# A nanobody against Shewanella TonB

The target was the energy transducer TonB from Shewanella, possibly just one domain of it.

Target sequence: MKLALILCAFAFAISGCQSTSPQTNAAATQYVDLTQASSQEMASYWVLKHREEPRYPVEMAKNFEAGCVKLLLAINADGKVDYVKLLQSYPQDVFDFASAEAVGKWRWTAASSNPQHQPVLTIVDLSFKTSGSRNLKQWQQHCGTAS

Starting nanobody, numbered sequentially rather than by an antibody scheme: QVQLVESGGGLVQAGDSLRLSCAASGRTSSDDSMGWFRQALGKEREFVAVINWSGGSTYYTDSVKGRFTISRDNAKNTVYLQMNSLKPEDTAVYYCARADFRILYIGSGADAMDYWGQGTQVTVSS

The two are predicted to dock like this:
């Protein structure tokens, strides 16, 4: 008569899986990539509700300098901007901050054709031009093909 | 292959300073961003700070402004987080992260980042 004490041998602490790497959980947001989509397709997902205008940088306005910025935006399920990436700008490093500061505050409403509030990636093009801009030829060369 | 290796974590007392380092290898773009996120026990990973490769512009979450400073040594492909006036609520695993493009704004998401380090523990005792 001997006790069967080995029931605890089943404490297979498969806790080896417990050394969770922080990476194992990154349930990344699944954005619909609309970066190549038409404006009509983008409008079938999200419609701009609140548009804050970028501030024209004071020195550029004083000097009548024009430019443009092309941005990638991530719009989340709440219609807020998760992040902004710079794709192109002219002049380099001039209008980038003003553009992003404004765009980060934009708010979007899900279109009726997007009832699931699917997050999206989209492109936003911003132009900085006044009627008296001195660099219009250069502006047209770098920015004139932006849609 | 982009790899990110954090160092400099440890146990400190409230009010102390600590400097984290993140060495990057396998650069994929000259116009990228690197930053720091943190995850306290039982909480979601949150944004701390980001710096762009060119231009050196920086962005911080509100709770660390004025206390933390992000900087970058481009020649060494290394990013630093100087953490001053540490508080117990700064206790977390700190992750270095990298994105292939210049990030100009981060709202609420870690999804801006393409590559992640393994993390380094920072513990601030009261």
């Amino acid at each position: 008569m001997k006790l069967a004490l080995i029931l605890c041998a089943f404490a297979f602490a498969i806790s080896g899986c417990q050394s969770t790497s922080p990476q194992t959980n990154a349930a990344a947001t699944q954005y619909v990539d609309l970066t190549q989509a038409s404006s009509q397709e983008m409008a079938s997902y999200w419609v701009l509700k609140h548009r804050e205008e970028p501030r024209y940088p004071v020195e550029m306005a004083k000097n009548f300098e024009a430019g443009c910025v092309k941005l990638l935006l991530a719009i989340n399920a709440d219609g807020k901007v998760d992040y902004v990436k710079l794709l192109q700008s002219y002049p380099q490093d001039v209008f980038d901050f003003a553009s992003a500061e404004a765009v980060g505050k934009w708010r979007w409403t899900a279109a009726s054709s997007n009832p699931q509030h699917q997050p999206v990636l989209t492109i936003v093009d911003l132009s900085f031009k006044t009627s008296g801009s001195r660099n219009l030829k250069q502006w047209q060369q770098h920015c004139g093909t932006a849609s | 292959q982009v790899q990110l290796v954090e160092s400099g974590g440890g146990l400190v007392q409230a009010g102390d300073s600590l400097r984290l380092s993140c060495a990057a290898s396998g650069r994929t773009s000259s116009d990228d961003s690197m930053g720091w996120f943190r995850q306290a026990l039982g909480k979601e990973r949150e944004f701390v700070a980001v710096i762009n490769w060119s231009g050196g512009s920086t962005y911080y979450t509100d709770s660390v402004k004025g206390r933390f400073t992000i900087s970058r040594d481009n020649a060494k492909n290394t990013v630093y987080l100087q953490m001053n006036s540490l508080k117990p609520e700064d206790t977390a695993v700190y992750y270095c992260a990298r994105a292939d493009f210049r990030i100009l704004y981060i709202g609420s998401g870690a999804d801006a980042m393409d590559y992640w380090g393994q993390g380094t523990q920072v513990t601030v005792s009261s």

All structures and binding outcomes here were computed, and none was measured.

## 1. D114E

The D114E variant showed essentially unchanged predicted binding. In the binder's CDR3 loop, D114 had formed a salt bridge with target K85. Glutamate kept the charge but only grazed that lysine. Binder R45 also lost its hydrogen bond to target P22, and binder I103 its packing on K85. The starting design remained the current lead.

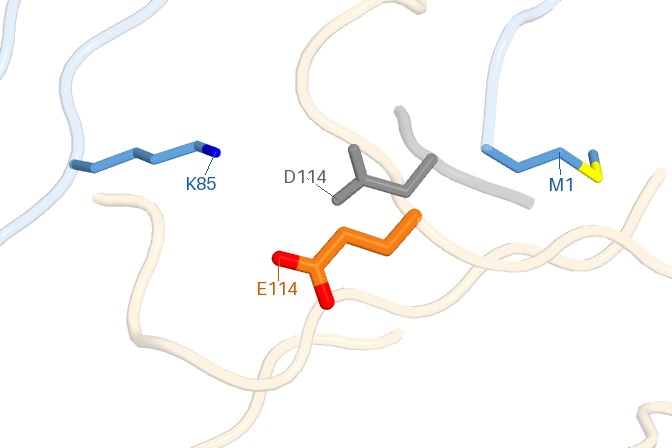
D114E beside target M1 and K85, with the old side chain in gray, the new one in orange and target residues in blue. Throughout, dashed lines are the polar contacts of just the one model drawn; the text counts only contacts that most of the models share.

## 2. D114S

The D114S form was predicted to grip the target less tightly, and we set it aside. Serine is short and neutral, so it cannot make a salt bridge with target K85. The model found no dependable pose, however, leaving the cause uncertain.

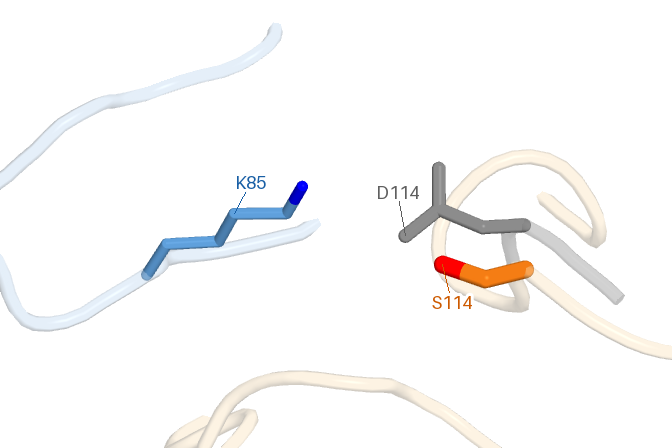
D114S with target K85.

## 3. D111E

Following D111E, the binder was expected to bind more weakly, so we kept aspartate. This CDR3 residue had hydrogen-bonded to target T29 and rested against T29 and Y31, despite the like charge of target D82 nearby. The candidate had no reliable pose, but an extra methylene may have carried the carboxylate out of a snug position.

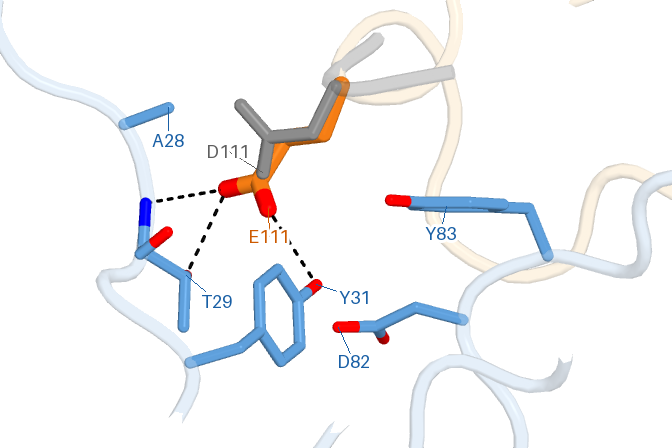
D111E among target A28, T29, Y31, D82 and Y83.

## 4. D114Y

For this binder, D114Y was roughly neutral in the prediction and was not retained. Tyrosine gave up the salt bridge to target K85 and found no lasting partner. The pose shifted: binder S57 reached target F97, binder F101 replaced Y105 against target Y83, and the R45 hydrogen bond and I103 packing disappeared. So the salt bridge seemed dispensable, and its loss alone could not explain the serine result.

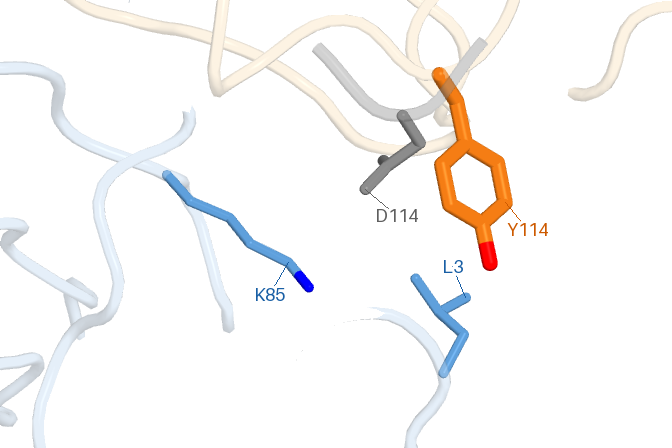
D114Y with target L3 and K85.

## 5. Y105D

With Y105D, predicted binding fell far below the current lead. Y105, in CDR3, had lain against target V81, Y83, V84 and G104, its backbone hydrogen-bonded to V84. Aspartate yielded no trustworthy pose. It presumably removed a broad packing surface while bringing negative charge to a largely nonpolar patch beside target D82.

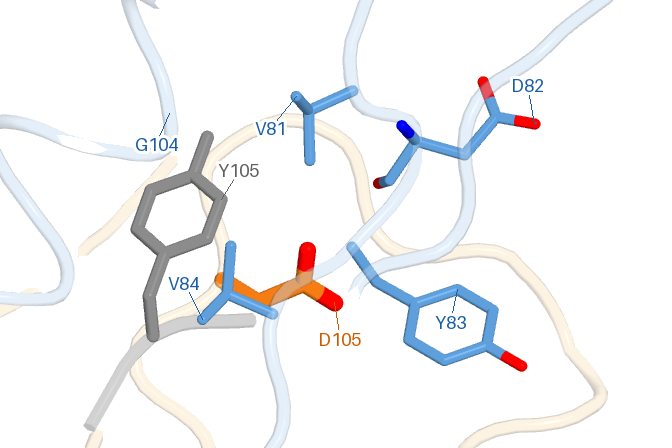
Y105D among target V81, D82, Y83, V84 and G104.

## 6. S108Q

Introduced into this binder, S108Q was a neutral change for computed binding, and the current lead stood. The CDR3 serine had hydrogen-bonded to target D82, whereas the longer glutamine only brushed it. The bond from binder R45 to target P22 went too. Apparently neither hydrogen bond was essential.

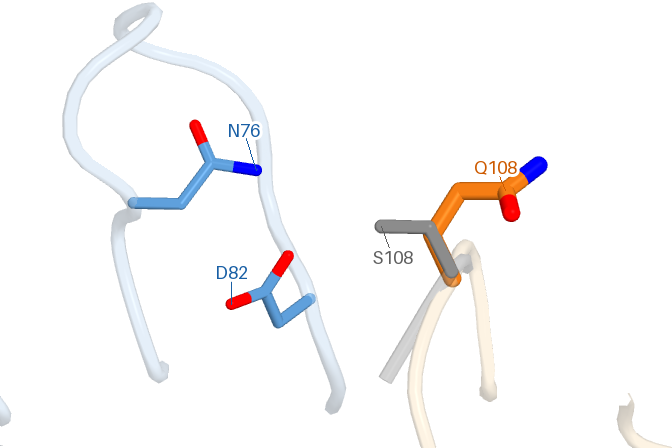
S108Q with target N76 and D82.

## 7. Y105A

The Y105A variant showed poorer predicted binding and was dropped. Alanine could in principle keep the backbone bond to target V84, but a methyl group cannot cover V81 and Y83 as the ring had. Although the pose was uncertain, this suggested that losing the ring was costly even without adding a charge.

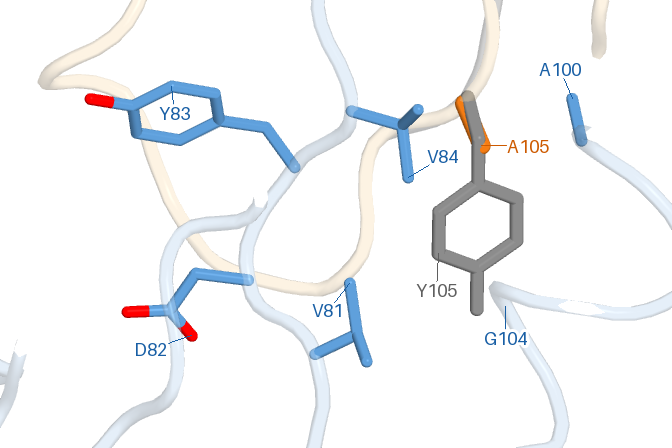
Y105A among target V81, D82, Y83, V84, A100 and G104.

## 8. Y105S

The Y105S form was also modelled to hold the target less tightly, and it too lacked a settled pose. Serine offered a hydroxyl, as tyrosine does, but without the ring's reach or its surface for packing on target V81, Y83 and V84. We stayed with tyrosine.

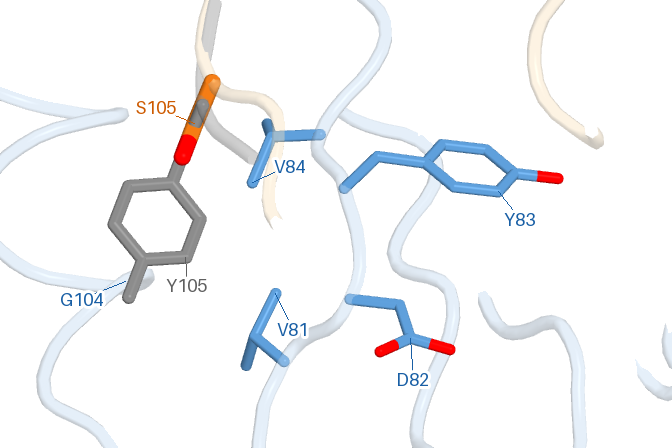
Y105S among target V81, D82, Y83, V84 and G104.

## 9. L104T

After L104T, the binder was predicted to bind more weakly, so leucine stayed. This CDR3 residue had paired its backbone with target V84, while its side chain lay between L86 on the target's strand and D96 and A100 on its helix. Threonine could not be placed reliably. Being shorter and more polar, it probably filled that space poorly.

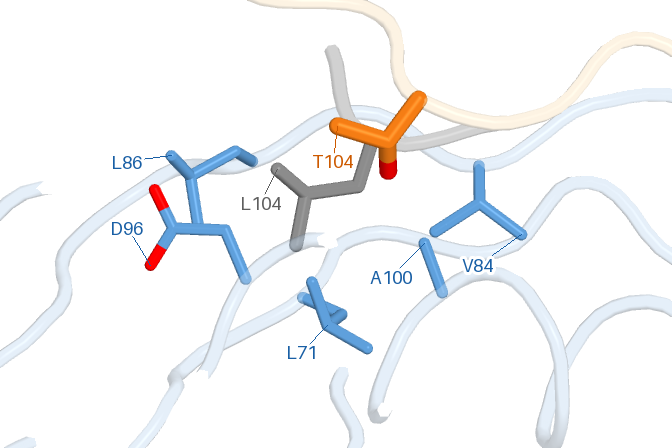
L104T among target L71, V84, L86, D96 and A100.

## 10. A112V

A112V was about neutral for modelled binding and was not carried forward. In CDR3, alanine had packed on target Y83 and hydrogen-bonded to K85 through its backbone. Valine packed on both but lost the bond, and the pose moved. Binder Y59 gained contact with target F97, while the R45 and D111 hydrogen bonds and the I103 packing were lost. The added bulk seemed merely to trade contacts.

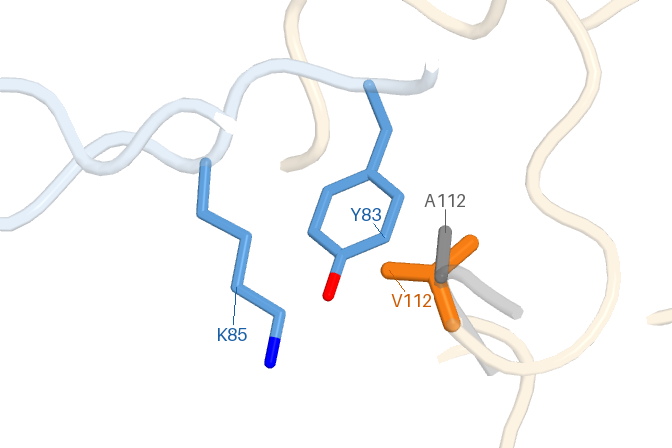
A112V with target Y83 and K85.

## 11. Y105G

Y105G took predicted binding down relative to the current lead, which we kept. Glycine left no side chain to lie on target V81, Y83 and V84, and no clear pose emerged. Every smaller replacement tried here had now fared worse, pointing to the ring's packing as the likely common loss.

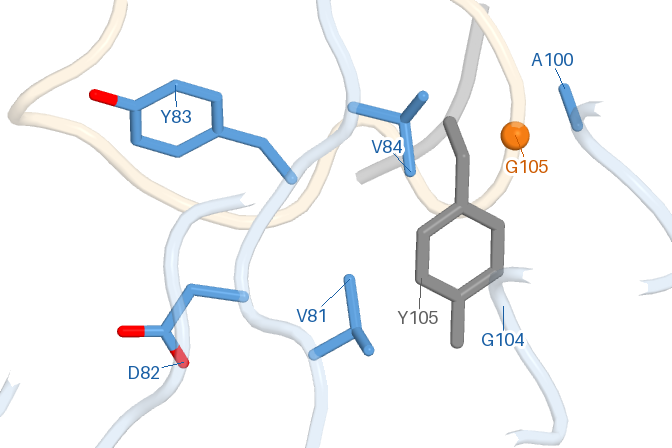
Y105G among target V81, D82, Y83, V84, A100 and G104.

## 12. R102P

Introduced into CDR3, R102P was an improvement in predicted binding and became the current lead. Arginine had made salt bridges with target D93 and D96, along with packing and a backbone hydrogen bond to L86. Proline surrendered both salt bridges and kept both L86 interactions.

Why might that help? Exposed salt bridges often contribute little, because water competes for the charges. Proline also restricts the backbone, and may have held the loop in a shape suited to the target's strand.

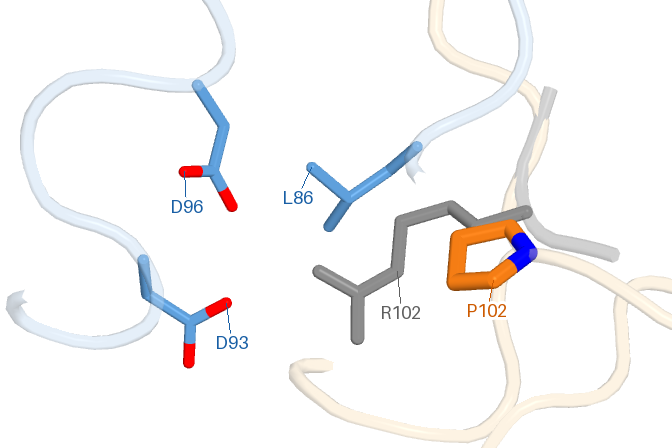
R102P with target L86, D93 and D96.

## 13. S57N

The S57N variant, built on the R102P design, showed much the same predicted binding and was not kept. This CDR2 serine had no persistent contact with the target, while asparagine reached target F97. A polar amide lying against a phenyl ring may simply have offered too little to matter.

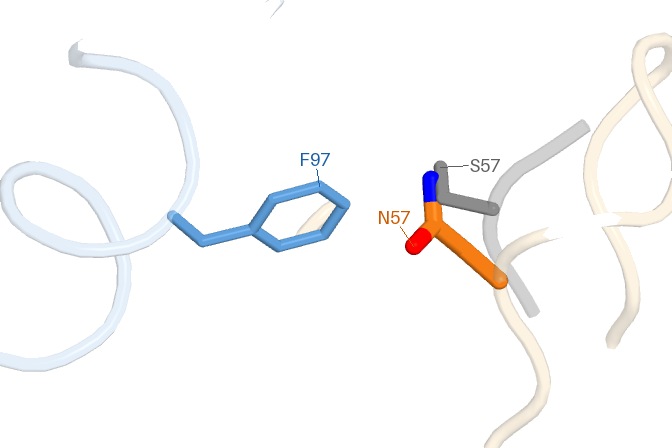
S57N with target F97.

## 14. L104F

The L104F form was computed to grip the target less tightly, so we again kept leucine. Phenylalanine preserved the backbone bond to target V84 and the packing on L86, D96 and A100. It even added target F97, and binder S54 gained a hydrogen bond to target D93. These contacts did not explain the decline. Taken with threonine, the result suggested a space suited to leucine's particular size and shape.

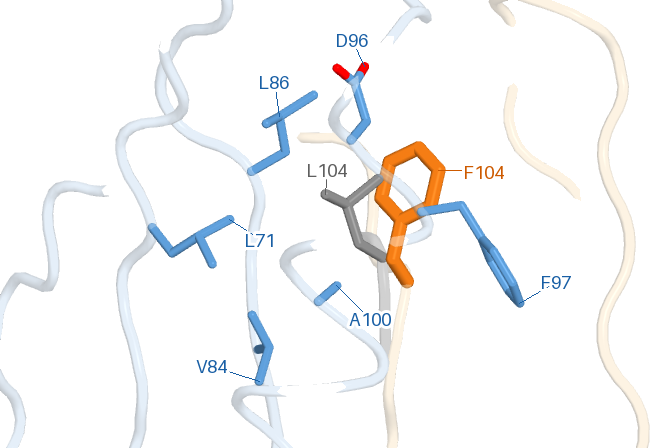
L104F among target L71, V84, L86, D96, F97 and A100.

## 15. I103M

Following I103M, the binder was expected to bind far more weakly, and the candidate was discarded. Isoleucine, in CDR3, had packed on target K85, and methionine gave no credible pose. That contact had vanished harmlessly in earlier candidates, so its loss seemed an insufficient explanation. Beta-branched isoleucine favors an extended backbone, and may have supported the strand pairing of its two neighbors.

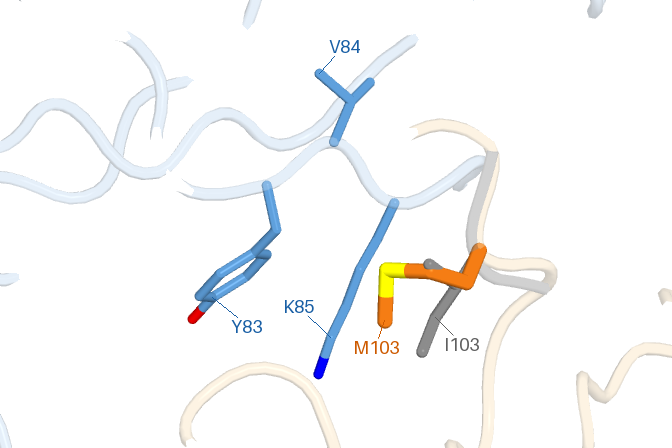
I103M with target Y83, V84 and K85.

## 16. S108G

For this binder, S108G helped predicted binding greatly, and it joined R102P in the current lead. Serine had been hydrogen-bonding to target D82 through both backbone and side chain, yet glycine made no sustained target contact. The contacts therefore could not account for the gain. Glycine can adopt backbone angles that are difficult for serine and glutamine alike, so it may have eased a turn in CDR3.

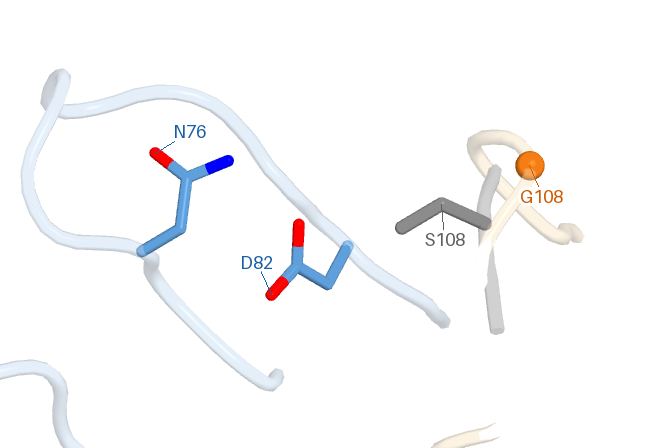
S108G with target N76 and D82.

## 17. G55S

With G55S, predicted binding rose above the current lead, and we kept the substitution. The CDR2 glycine had made no regular contact with the target, and serine only just reached target D93. A hydroxyl is a reasonable neighbor for a carboxylate, but so faint a contact explained little. Serine might instead have steadied the loop.

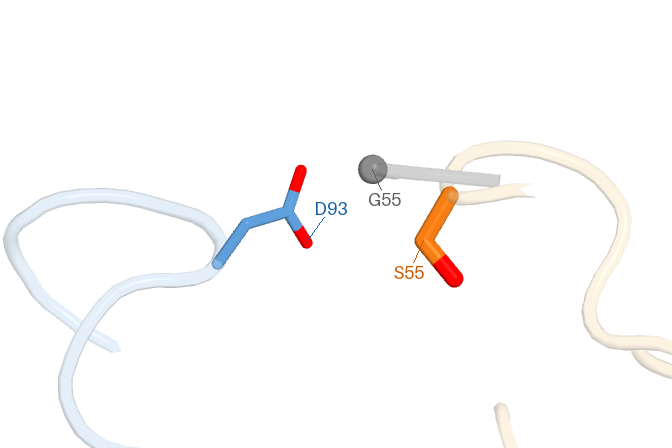
G55S with target D93.

## The final design

The best design overall carried G55S+R102P+S108G. It was predicted to bind far better than the starting nanobody, with a confidently modelled interface.

Final sequence: QVQLVESGGGLVQAGDSLRLSCAASGRTSSDDSMGWFRQALGKEREFVAVINWSSGSTYYTDSVKGRFTISRDNAKNTVYLQMNSLKPEDTAVYYCARADFPILYIGGGADAMDYWGQGTQVTVSS

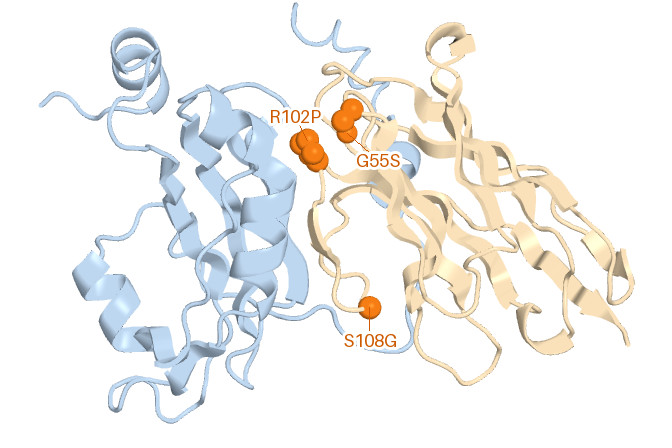
The whole final complex, with the target in pale blue, the binder in pale orange and side chains that differ from the start as orange spheres.

## What this target wanted from a binder

The predictions favored a CDR3 laid along the target strand from D82 to L87. Backbone hydrogen bonds ran from binder P102 to target L86, from L104 and Y105 to V84, and from G107 to D82. Around them, the favored side chains were mostly nonpolar: proline at 102, isoleucine at 103, leucine at 104 against target L86, D96 and A100, and a large aromatic at 105 across target V81 to V84. Binder F101, which was never varied, covered target K85 and L87.

Further along, the models preferred glycine at binder position 108 and the shorter acid, aspartate, at 111 against target T29, Y31 and Y83. Alanine sufficed at 112. Binder D114 kept its salt bridge to target K85, although glutamate and tyrosine were tolerated. Outside CDR3, serine was favored at 55, and framework Q39 hydrogen-bonded to target N25.

The predictions argued against small or acidic residues at 105, threonine or phenylalanine at 104, methionine at 103, glutamate at 111 and serine at 114. They also cautioned against simply collecting contacts: the substitutions kept at 102 and 108 both gave up polar bonds, plausibly in return for a better-shaped loop.